The target is a DUF2846 domain-containing protein from Neisseria.

Target sequence: MTFKLFLPSLAVCTLLSACSATGTLFSSLTPPAEGMGKIYVYRPSALKGAAIHYDIKANDNYIGHIRNGGYFDAELQPGNYNLTAQTEVERGISVPLQAGEIQCVKTSVGLGLLAGRPKFSLVPIEQCRNEITSTVYSVK

Starting binder: MNPFERAYDFLARNMDGMDDEVFERFTELMMREVGDEDDPEEDKEEFRRVVLEDFRAADSNEERARVLMFFFLANFFGAEGAAELLANQ

Predicted complex (target, then binder):
């Protein structure tokens, strides 16, 4: 019996690169406008789940799309937000947001069956500053 | 070696005896390559249960290897992408 599965490493790596974010390199966290809050969403580059990418919704309203190595921000009214994403399942995190506040949400792709599954964490601002620096702006 | 090469090499080395012990060892490799410490335990349990069922249902060692590689690739590309990569072999 012979196993004839061949996956050329270069072709796989090229396909994974096509799913990565391609925008402008992150420069700095900027404060929200007066009376508003701001949520940064970032996804450090990783080989795990690299071809998986997804929309982010805040209380069921689209706020951005996150690709491998990407970030984006959303300026929102103060409130409590359920940030969600869907691959084969829906996952989410509760994000309280006050006026003048910056909140950082880290996302990554974890174990799944038919697709990797979104994971979320709220991160302290200093950790966010350190990790978001290598990301680029993410669009759909 | 990248994760795809490690998975391929593992399956190639074990082609002559695709039994439940090979399944368990592949699951350990899979958890190293695509899993995380903070993945929910029920996701890990679901993965093992569903994949083992498909693995045991396969009719040959070659098909058992393709089942394992499919779920591995799906974690990177999704099921449609995984199926496409395997169909091009």
């Amino acid at each position: 019996m012979t196993f004839k599965l061949f996956l050329p490493s270069l072709a796989v790596c090229t396909l994974l690169s096509a799913c990565s974010a391609t925008g402008t390199l992150f420069s700095s966290l900027t404060p929200p406008a007066e009376g508003m809050g701001k949520i940064y969403v970032y996804r450090p580059s990783a080989l795990k789940g690299a071809a998986i990418h997804y929309d982010i919704k805040a209380n069921d309203n689209y706020i951005g799309h996150i690709r491998n190595g990407g970030y984006f921000d959303a300026e929102l009214q103060p409130g409590n937000y359920n940030l969600t994403a869907q691959t084969e399942v829906e996952r989410g995190i509760s994000v309280p947001l006050q006026a003048g506040e910056i909140q950082c949400v880290k996302t990554s792709v974890g174990l799944g069956l038919l697709a990797g599954r979104p994971k979320f964490s709220l991160v302290p601002i200093e950790q966010c500053r350190n990790e978001i620096t290598s990301t680029v702006y993410s669009v759909k | 070696m990248n994760p795809f090469e490690r998975a391929y090499d593992f399956l190639a080395r074990n082609m002559d005896g695709m039994d439940d012990e090979v399944f368990e060892r592949f699951t350990e490799l899979m958890m190293r390559e695509v899993g995380d410490e903070d993945d929910p335990e029920e996701d890990k349990e679901e993965f093992r249960r569903v994949v083992l069922e498909d693995f045991r249902a396969a009719d040959s060692n070659e098909e058992r290897a393709r089942v394992l590689m499919f779920f591995f690739l799906a974690n990177f590309f999704g099921a449609e992408g995984a199926a496409e990569l395997l169909a091009n072999q």

Every structure and outcome here is a computed prediction, and none has been measured.

## Trial 1: Val50 and Phe71

V50I and F71L alter binder residues in helices 3 and 4 that both rest against target Leu113. The pair scores below the incumbent, which is the starting design. Each new side chain only grazes Leu113, suggesting that this loop leucine needs partners of matching shape as well as hydrophobic character.

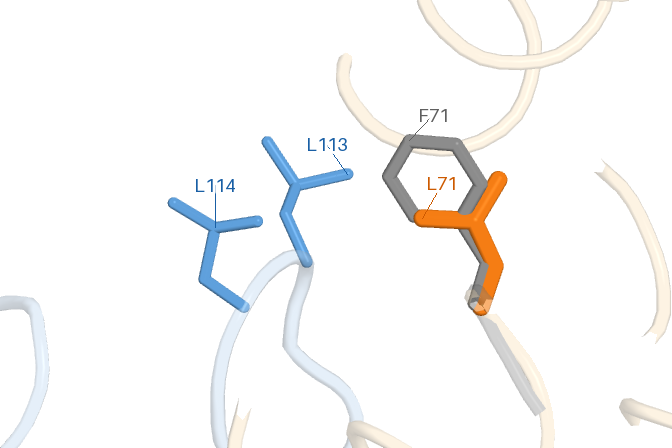
F71L near target Leu113 and Leu114, with the old side chain gray, the new one orange and target residues blue. Dashes in these pictures mark polar contacts in a single prediction; the text counts only contacts that most of the models share.

## Trial 2: Glu33 and Leu73

E33D shortens a helix 2 residue that brushes target Lys48, and L73V shortens a helix 4 residue lying against target Leu7. The result is about level with the incumbent, which stays. Binder Asp33 still skims Lys48, while Val73 nearly loses Leu7. A new contact between binder Phe77 and target Leu15 may offset that loss.

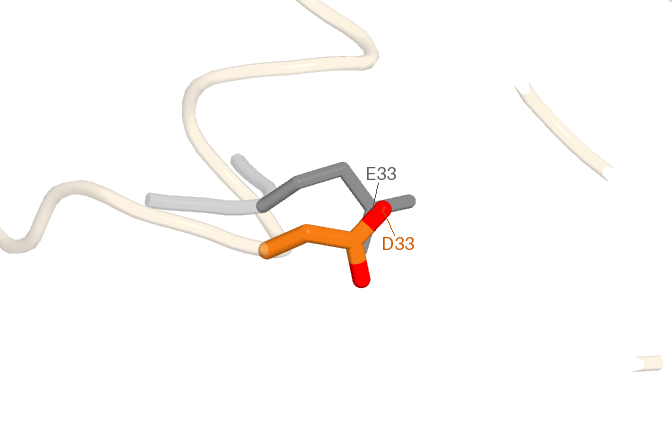
E33D, with no target residue near enough to draw.

## Trial 3: Asp39 and Asp43

D39Y replaces a loop aspartate that forms a salt bridge with target Lys119 and a hydrogen bond to the backbone of target Leu111. D43Y replaces the helix 3 partner of target Arg91 and Arg117. Together they score far below the incumbent. Binder Tyr39 finds no lasting contact, and Tyr43 shifts to target Leu111, Gly112 and Leu113. The added packing probably cannot replace charge pairing with this basic patch.

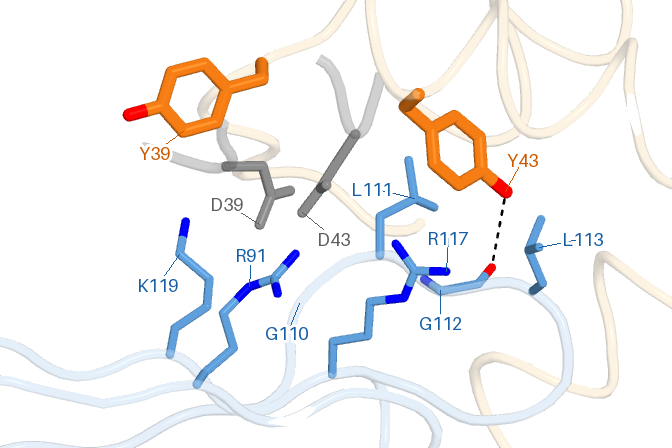
D39Y and D43Y with target residues including Arg91, Leu111, Arg117 and Lys119.

## Trial 4: Asp36 and Phe47

D36G removes a loop carboxylate paired with target Lys48 and Lys119, and F47H changes a helix 3 ring set against target Leu111 and Leu113. Scoring about the same as the incumbent, they are not kept. Binder Gly36 loses the salt bridges, but His47 still meets both leucines. A flat, more polar ring seems adequate here, and the Asp36 charge looks dispensable.

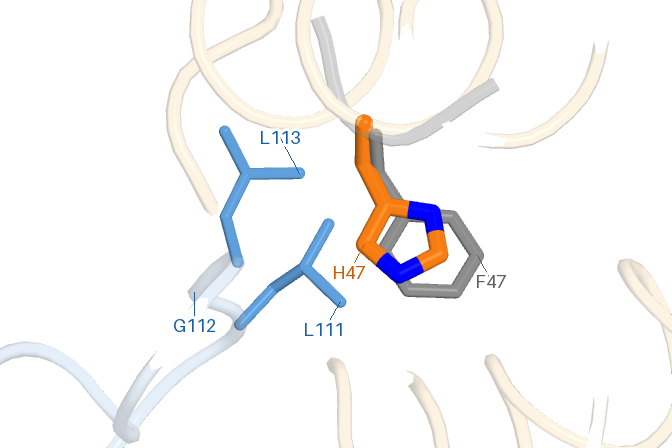
F47H beside target Leu111, Gly112 and Leu113.

## Trial 5: Pro3 and Glu5

P3L and E5S alter helix 1, where the proline touches target Leu47 and the glutamate hydrogen-bonds to target Ser9. This variant scores below the incumbent. Neither replacement holds a contact, and binder Phe4 comes away from target Val12 and Leu16. The start of the helix appears to lose its seating, though either mutation could be responsible.

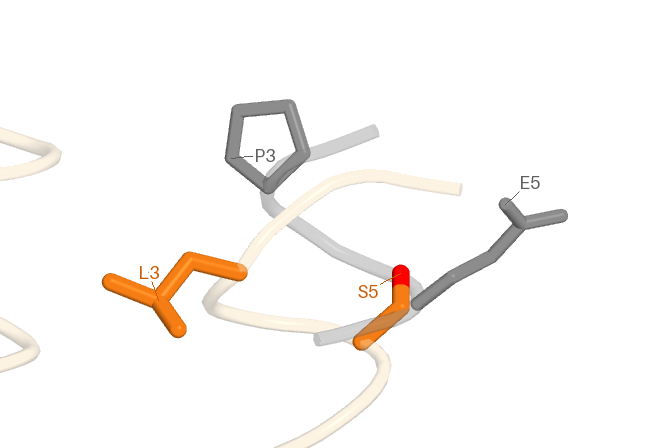
P3L and E5S, with the old binder overlaid on the new pose and no target residue close enough to show.

## Trial 6: Phe4 and Glu46

F4I removes a helix 1 ring touching target Val12 and Leu16. E46K reverses the charge of a helix 3 residue that pairs with target Arg117 and leans on target Leu113. The combination scores below the incumbent. Binder Ile4 only brushes target Leu7 and Val12, while Lys46 keeps Leu113 but forfeits the salt bridge. Looser packing and charge repulsion are both plausible causes.

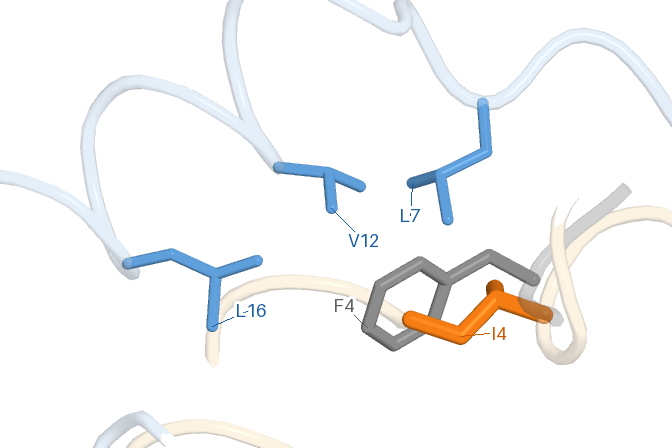
F4I with target Leu7, Val12 and Leu16.

## Trial 7: Glu5 and Phe71

E5Q neutralizes the helix 1 partner of target Ser9, and F71M puts a flexible chain in place of the helix 4 ring on target Leu113. The design scores below the incumbent. Binder Gln5 loses the hydrogen bond, although Met71 still reaches Leu113. The cost may lie in the lost bond or the lost rigidity of the ring.

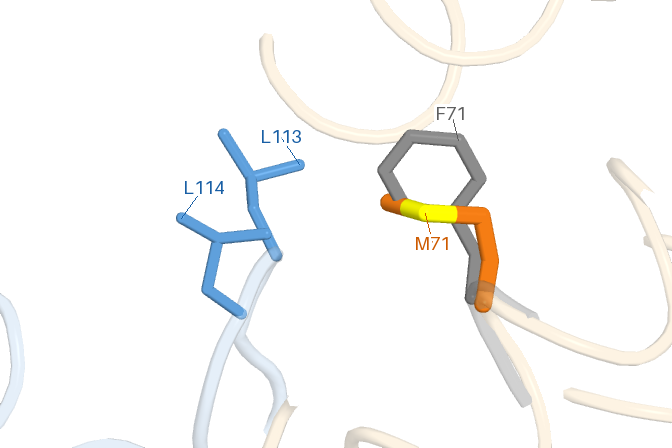
F71M near target Leu113 and Leu114.

## Trial 8: Met15 and Leu85

M15F changes a loop residue touching target Phe3, and L85Y enlarges a helix 5 residue at the edge of target Leu7 and Leu15. They score on a par with the incumbent and are set aside. Binder Phe15 keeps its contact and Tyr85 settles against target Leu7, so extra aromatic bulk here seems tolerated without clear benefit.

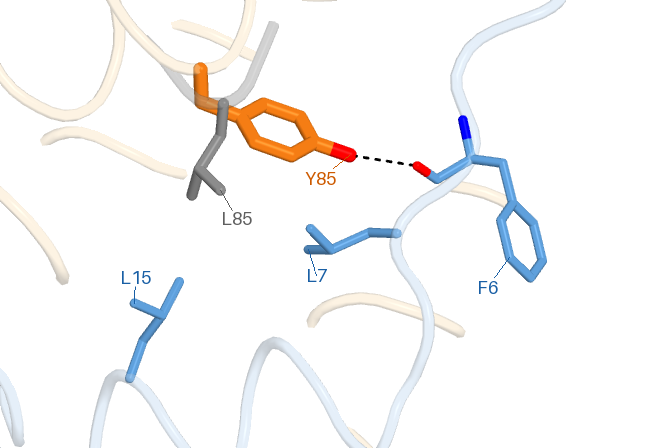
L85Y with target Phe6, Leu7 and Leu15.

## Trial 9: Arg25 and Ala74

R25E reverses a helix 2 charge with no regular target partner, and A74V enlarges a helix 4 residue touching target Leu114. The pair scores above the incumbent and replaces it. Binder Val74 spans target Leu113 and Leu114, and binder Asn75 gains a backbone hydrogen bond with target Gly49, although binder Phe4 and Phe70 lose some packing. Valine plausibly fills space beside the leucines, but a contribution from R25E cannot be excluded.

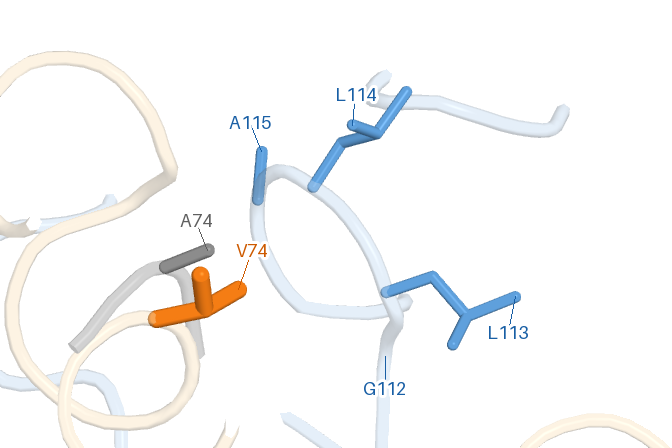
A74V beside target Gly112, Leu113, Leu114 and Ala115.

## Trial 10: Val74 and Asn75

V74T introduces a hydroxyl where the valine meets target Leu113 and Leu114. N75Q lengthens its helix 4 neighbor, which hydrogen-bonds to the backbones of target Gly49 and Gly112. The variant scores roughly even with the incumbent, which stands. Binder Thr74 retains only Leu114, while Gln75 preserves the hydrogen bonds. Threonine may be tolerated because it shares valine's branched shape.

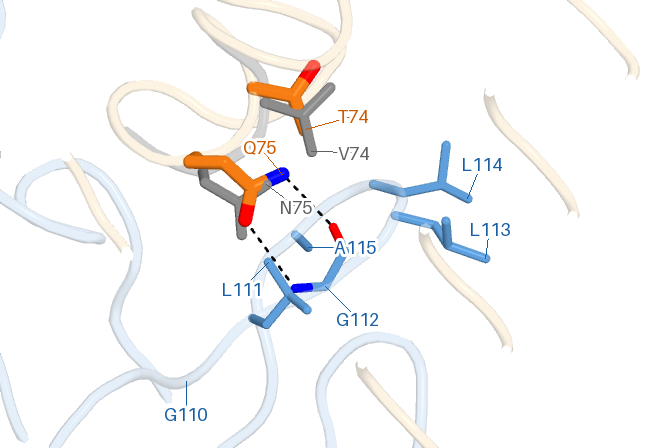
V74T and N75Q along the target stretch from Gly110 to Ala115.

## Trial 11: Asp43 and Gln89

D43K places a positive charge where helix 3 pairs with target Arg91 and Arg117. Q89D changes the binder's last residue, which has no persistent contact in the incumbent. This design scores far below the incumbent, and its placement is too uncertain for contacts to be read. Repulsion from the arginines is the likeliest explanation, though D43K is not tested alone.

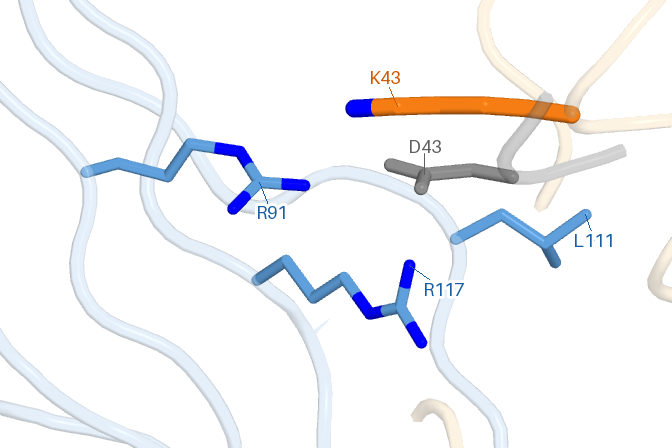
D43K with target Arg91, Leu111 and Arg117.

## Trial 12: Arg66 and Asn75

R66N removes a helix 4 charge that makes no lasting target contact, and N75Q again extends the partner of target Gly49 and Gly112. The result scores above the incumbent, and both mutations carry forward. Binder Gln75 keeps those hydrogen bonds, Asp39 gains contact with target Gly110, and binder Asp36 loses its salt bridges. The contacts do not clearly explain the gain. R66N may supply it, or V74T may have masked a benefit of N75Q in trial 10.

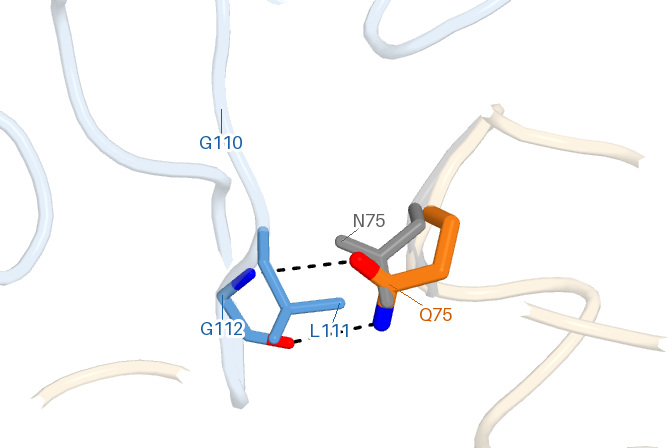
N75Q beside target Gly110, Leu111 and Gly112.

## Trial 13: Asn2 and Val74

N2S changes an N-terminal loop residue with no stable target partner, and V74N makes the helix 4 contact with target Leu114 polar. These score below the incumbent. Binder Asn74 keeps that contact and adds a hydrogen bond to the backbone of target Leu113. The bond may not repay the cost of taking an amide out of water, although the effect of N2S is not separated.

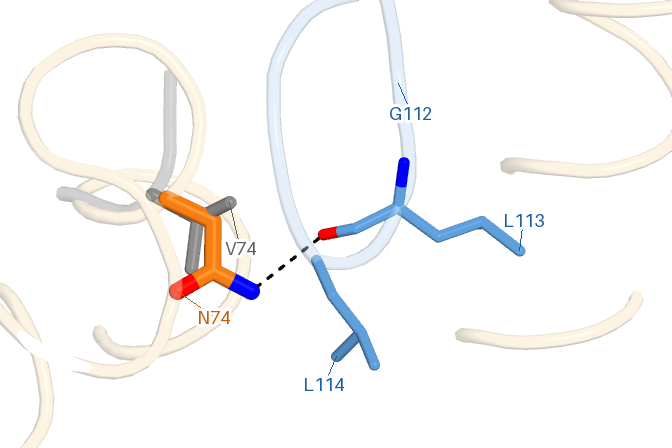
V74N near target Gly112, Leu113 and Leu114.

## Trial 14: Phe47 and Ala79

F47E puts a carboxylate where helix 3 meets target Leu111 and Leu113. A79I enlarges a helix 5 residue that touches target Leu114 and shares a backbone hydrogen bond with it. The pair scores far below the incumbent. Both positions keep their partners, but binder Gly35 and Asp39 lose their hydrogen bonds to target Lys48 and Leu111. Burying a charge among leucines is probably costlier than burying histidine in trial 4, and isoleucine may add crowding.

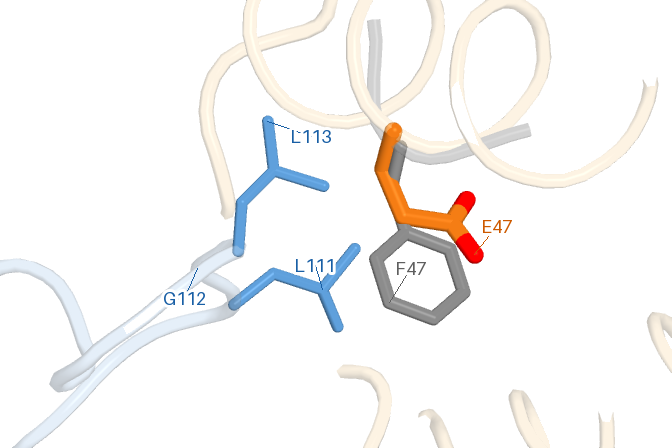
F47E with target Leu111, Gly112 and Leu113.

## Trial 15: Asp43 and Phe76

D43K reverses the charge facing target Arg91 and Arg117. F76Y adds a hydroxyl to a helix 4 residue that touches target Leu47 and makes backbone hydrogen bonds with target Ala50 and Ala51. Scoring far below the incumbent, the variant yields no reliable binding arrangement. The parallel with trial 11 points to D43K and leaves the effect of tyrosine unknown.

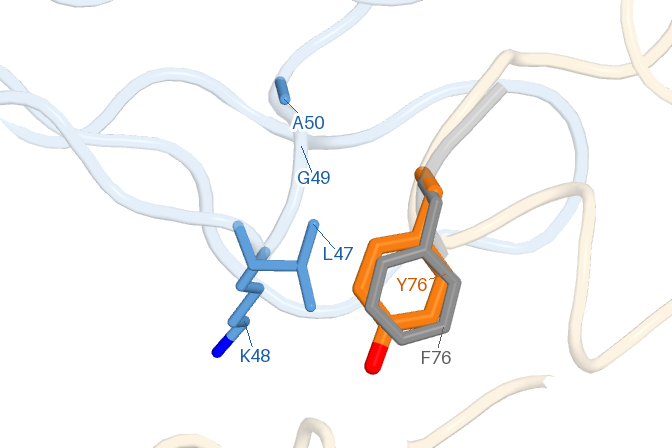
F76Y near target Leu47, Lys48, Gly49 and Ala50.

## Trial 16: Asn2 and Phe77

N2T alters the unengaged N-terminal loop residue, and F77M replaces a helix 4 ring lying on target Val12 and Leu16. The design scores about level with the incumbent and is not adopted. Binder Thr2 hydrogen-bonds to target Ser9, while binder Met77 keeps only Leu16. The gain and loss may cancel, or both may matter little.

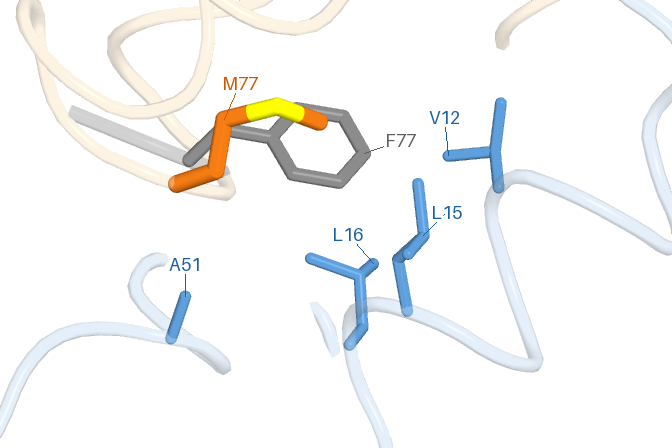
F77M with target Val12, Leu15, Leu16 and Ala51.

## The resulting design

The best design comes from trial 12 and carries R25E, R66N, A74V and N75Q. It scores far above the start, and its interface is predicted with confidence.

Final binder: MNPFERAYDFLARNMDGMDDEVFEEFTELMMREVGDEDDPEEDKEEFRRVVLEDFRAADSNEERANVLMFFFLVQFFGAEGAAELLANQ

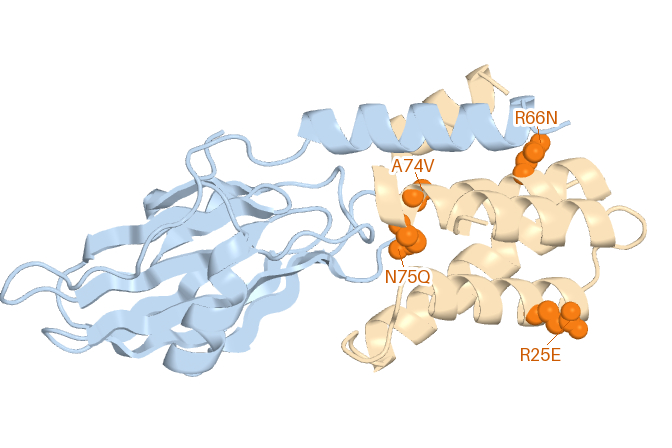
The whole final complex, with the target pale blue, the binder pale orange and side chains that differ from the start as orange spheres.

The predictions favor acidic side chains facing the target's basic patch: binder Asp43 against target Arg91 and Arg117, binder Glu46 against Arg117, and binder Asp39 against target Lys48 and Lys119. The evidence is strongest for Asp43, since every variant lacking it falls far behind, though always alongside another mutation.

They also favor close hydrophobic packing around target Leu111, Leu113 and Leu114, supplied by binder Met31, Phe47, Val50, Phe71, Val74 and Ala79. Rings appear to suit positions 47 and 71, and a small branched side chain suits 74. Binder Gln75, Phe76 and Ala79 hydrogen-bond to the target's loop backbones, while Phe77 provides hydrophobic cover for target Val12 and Leu16.

Binder positions 15, 33, 36, 73 and 85 look more permissive. The changes to avoid, as far as paired mutations can show, are disturbing the start of helix 1, placing an amide at 74, burying a charge at 47 and, above all, putting a positive charge at 43.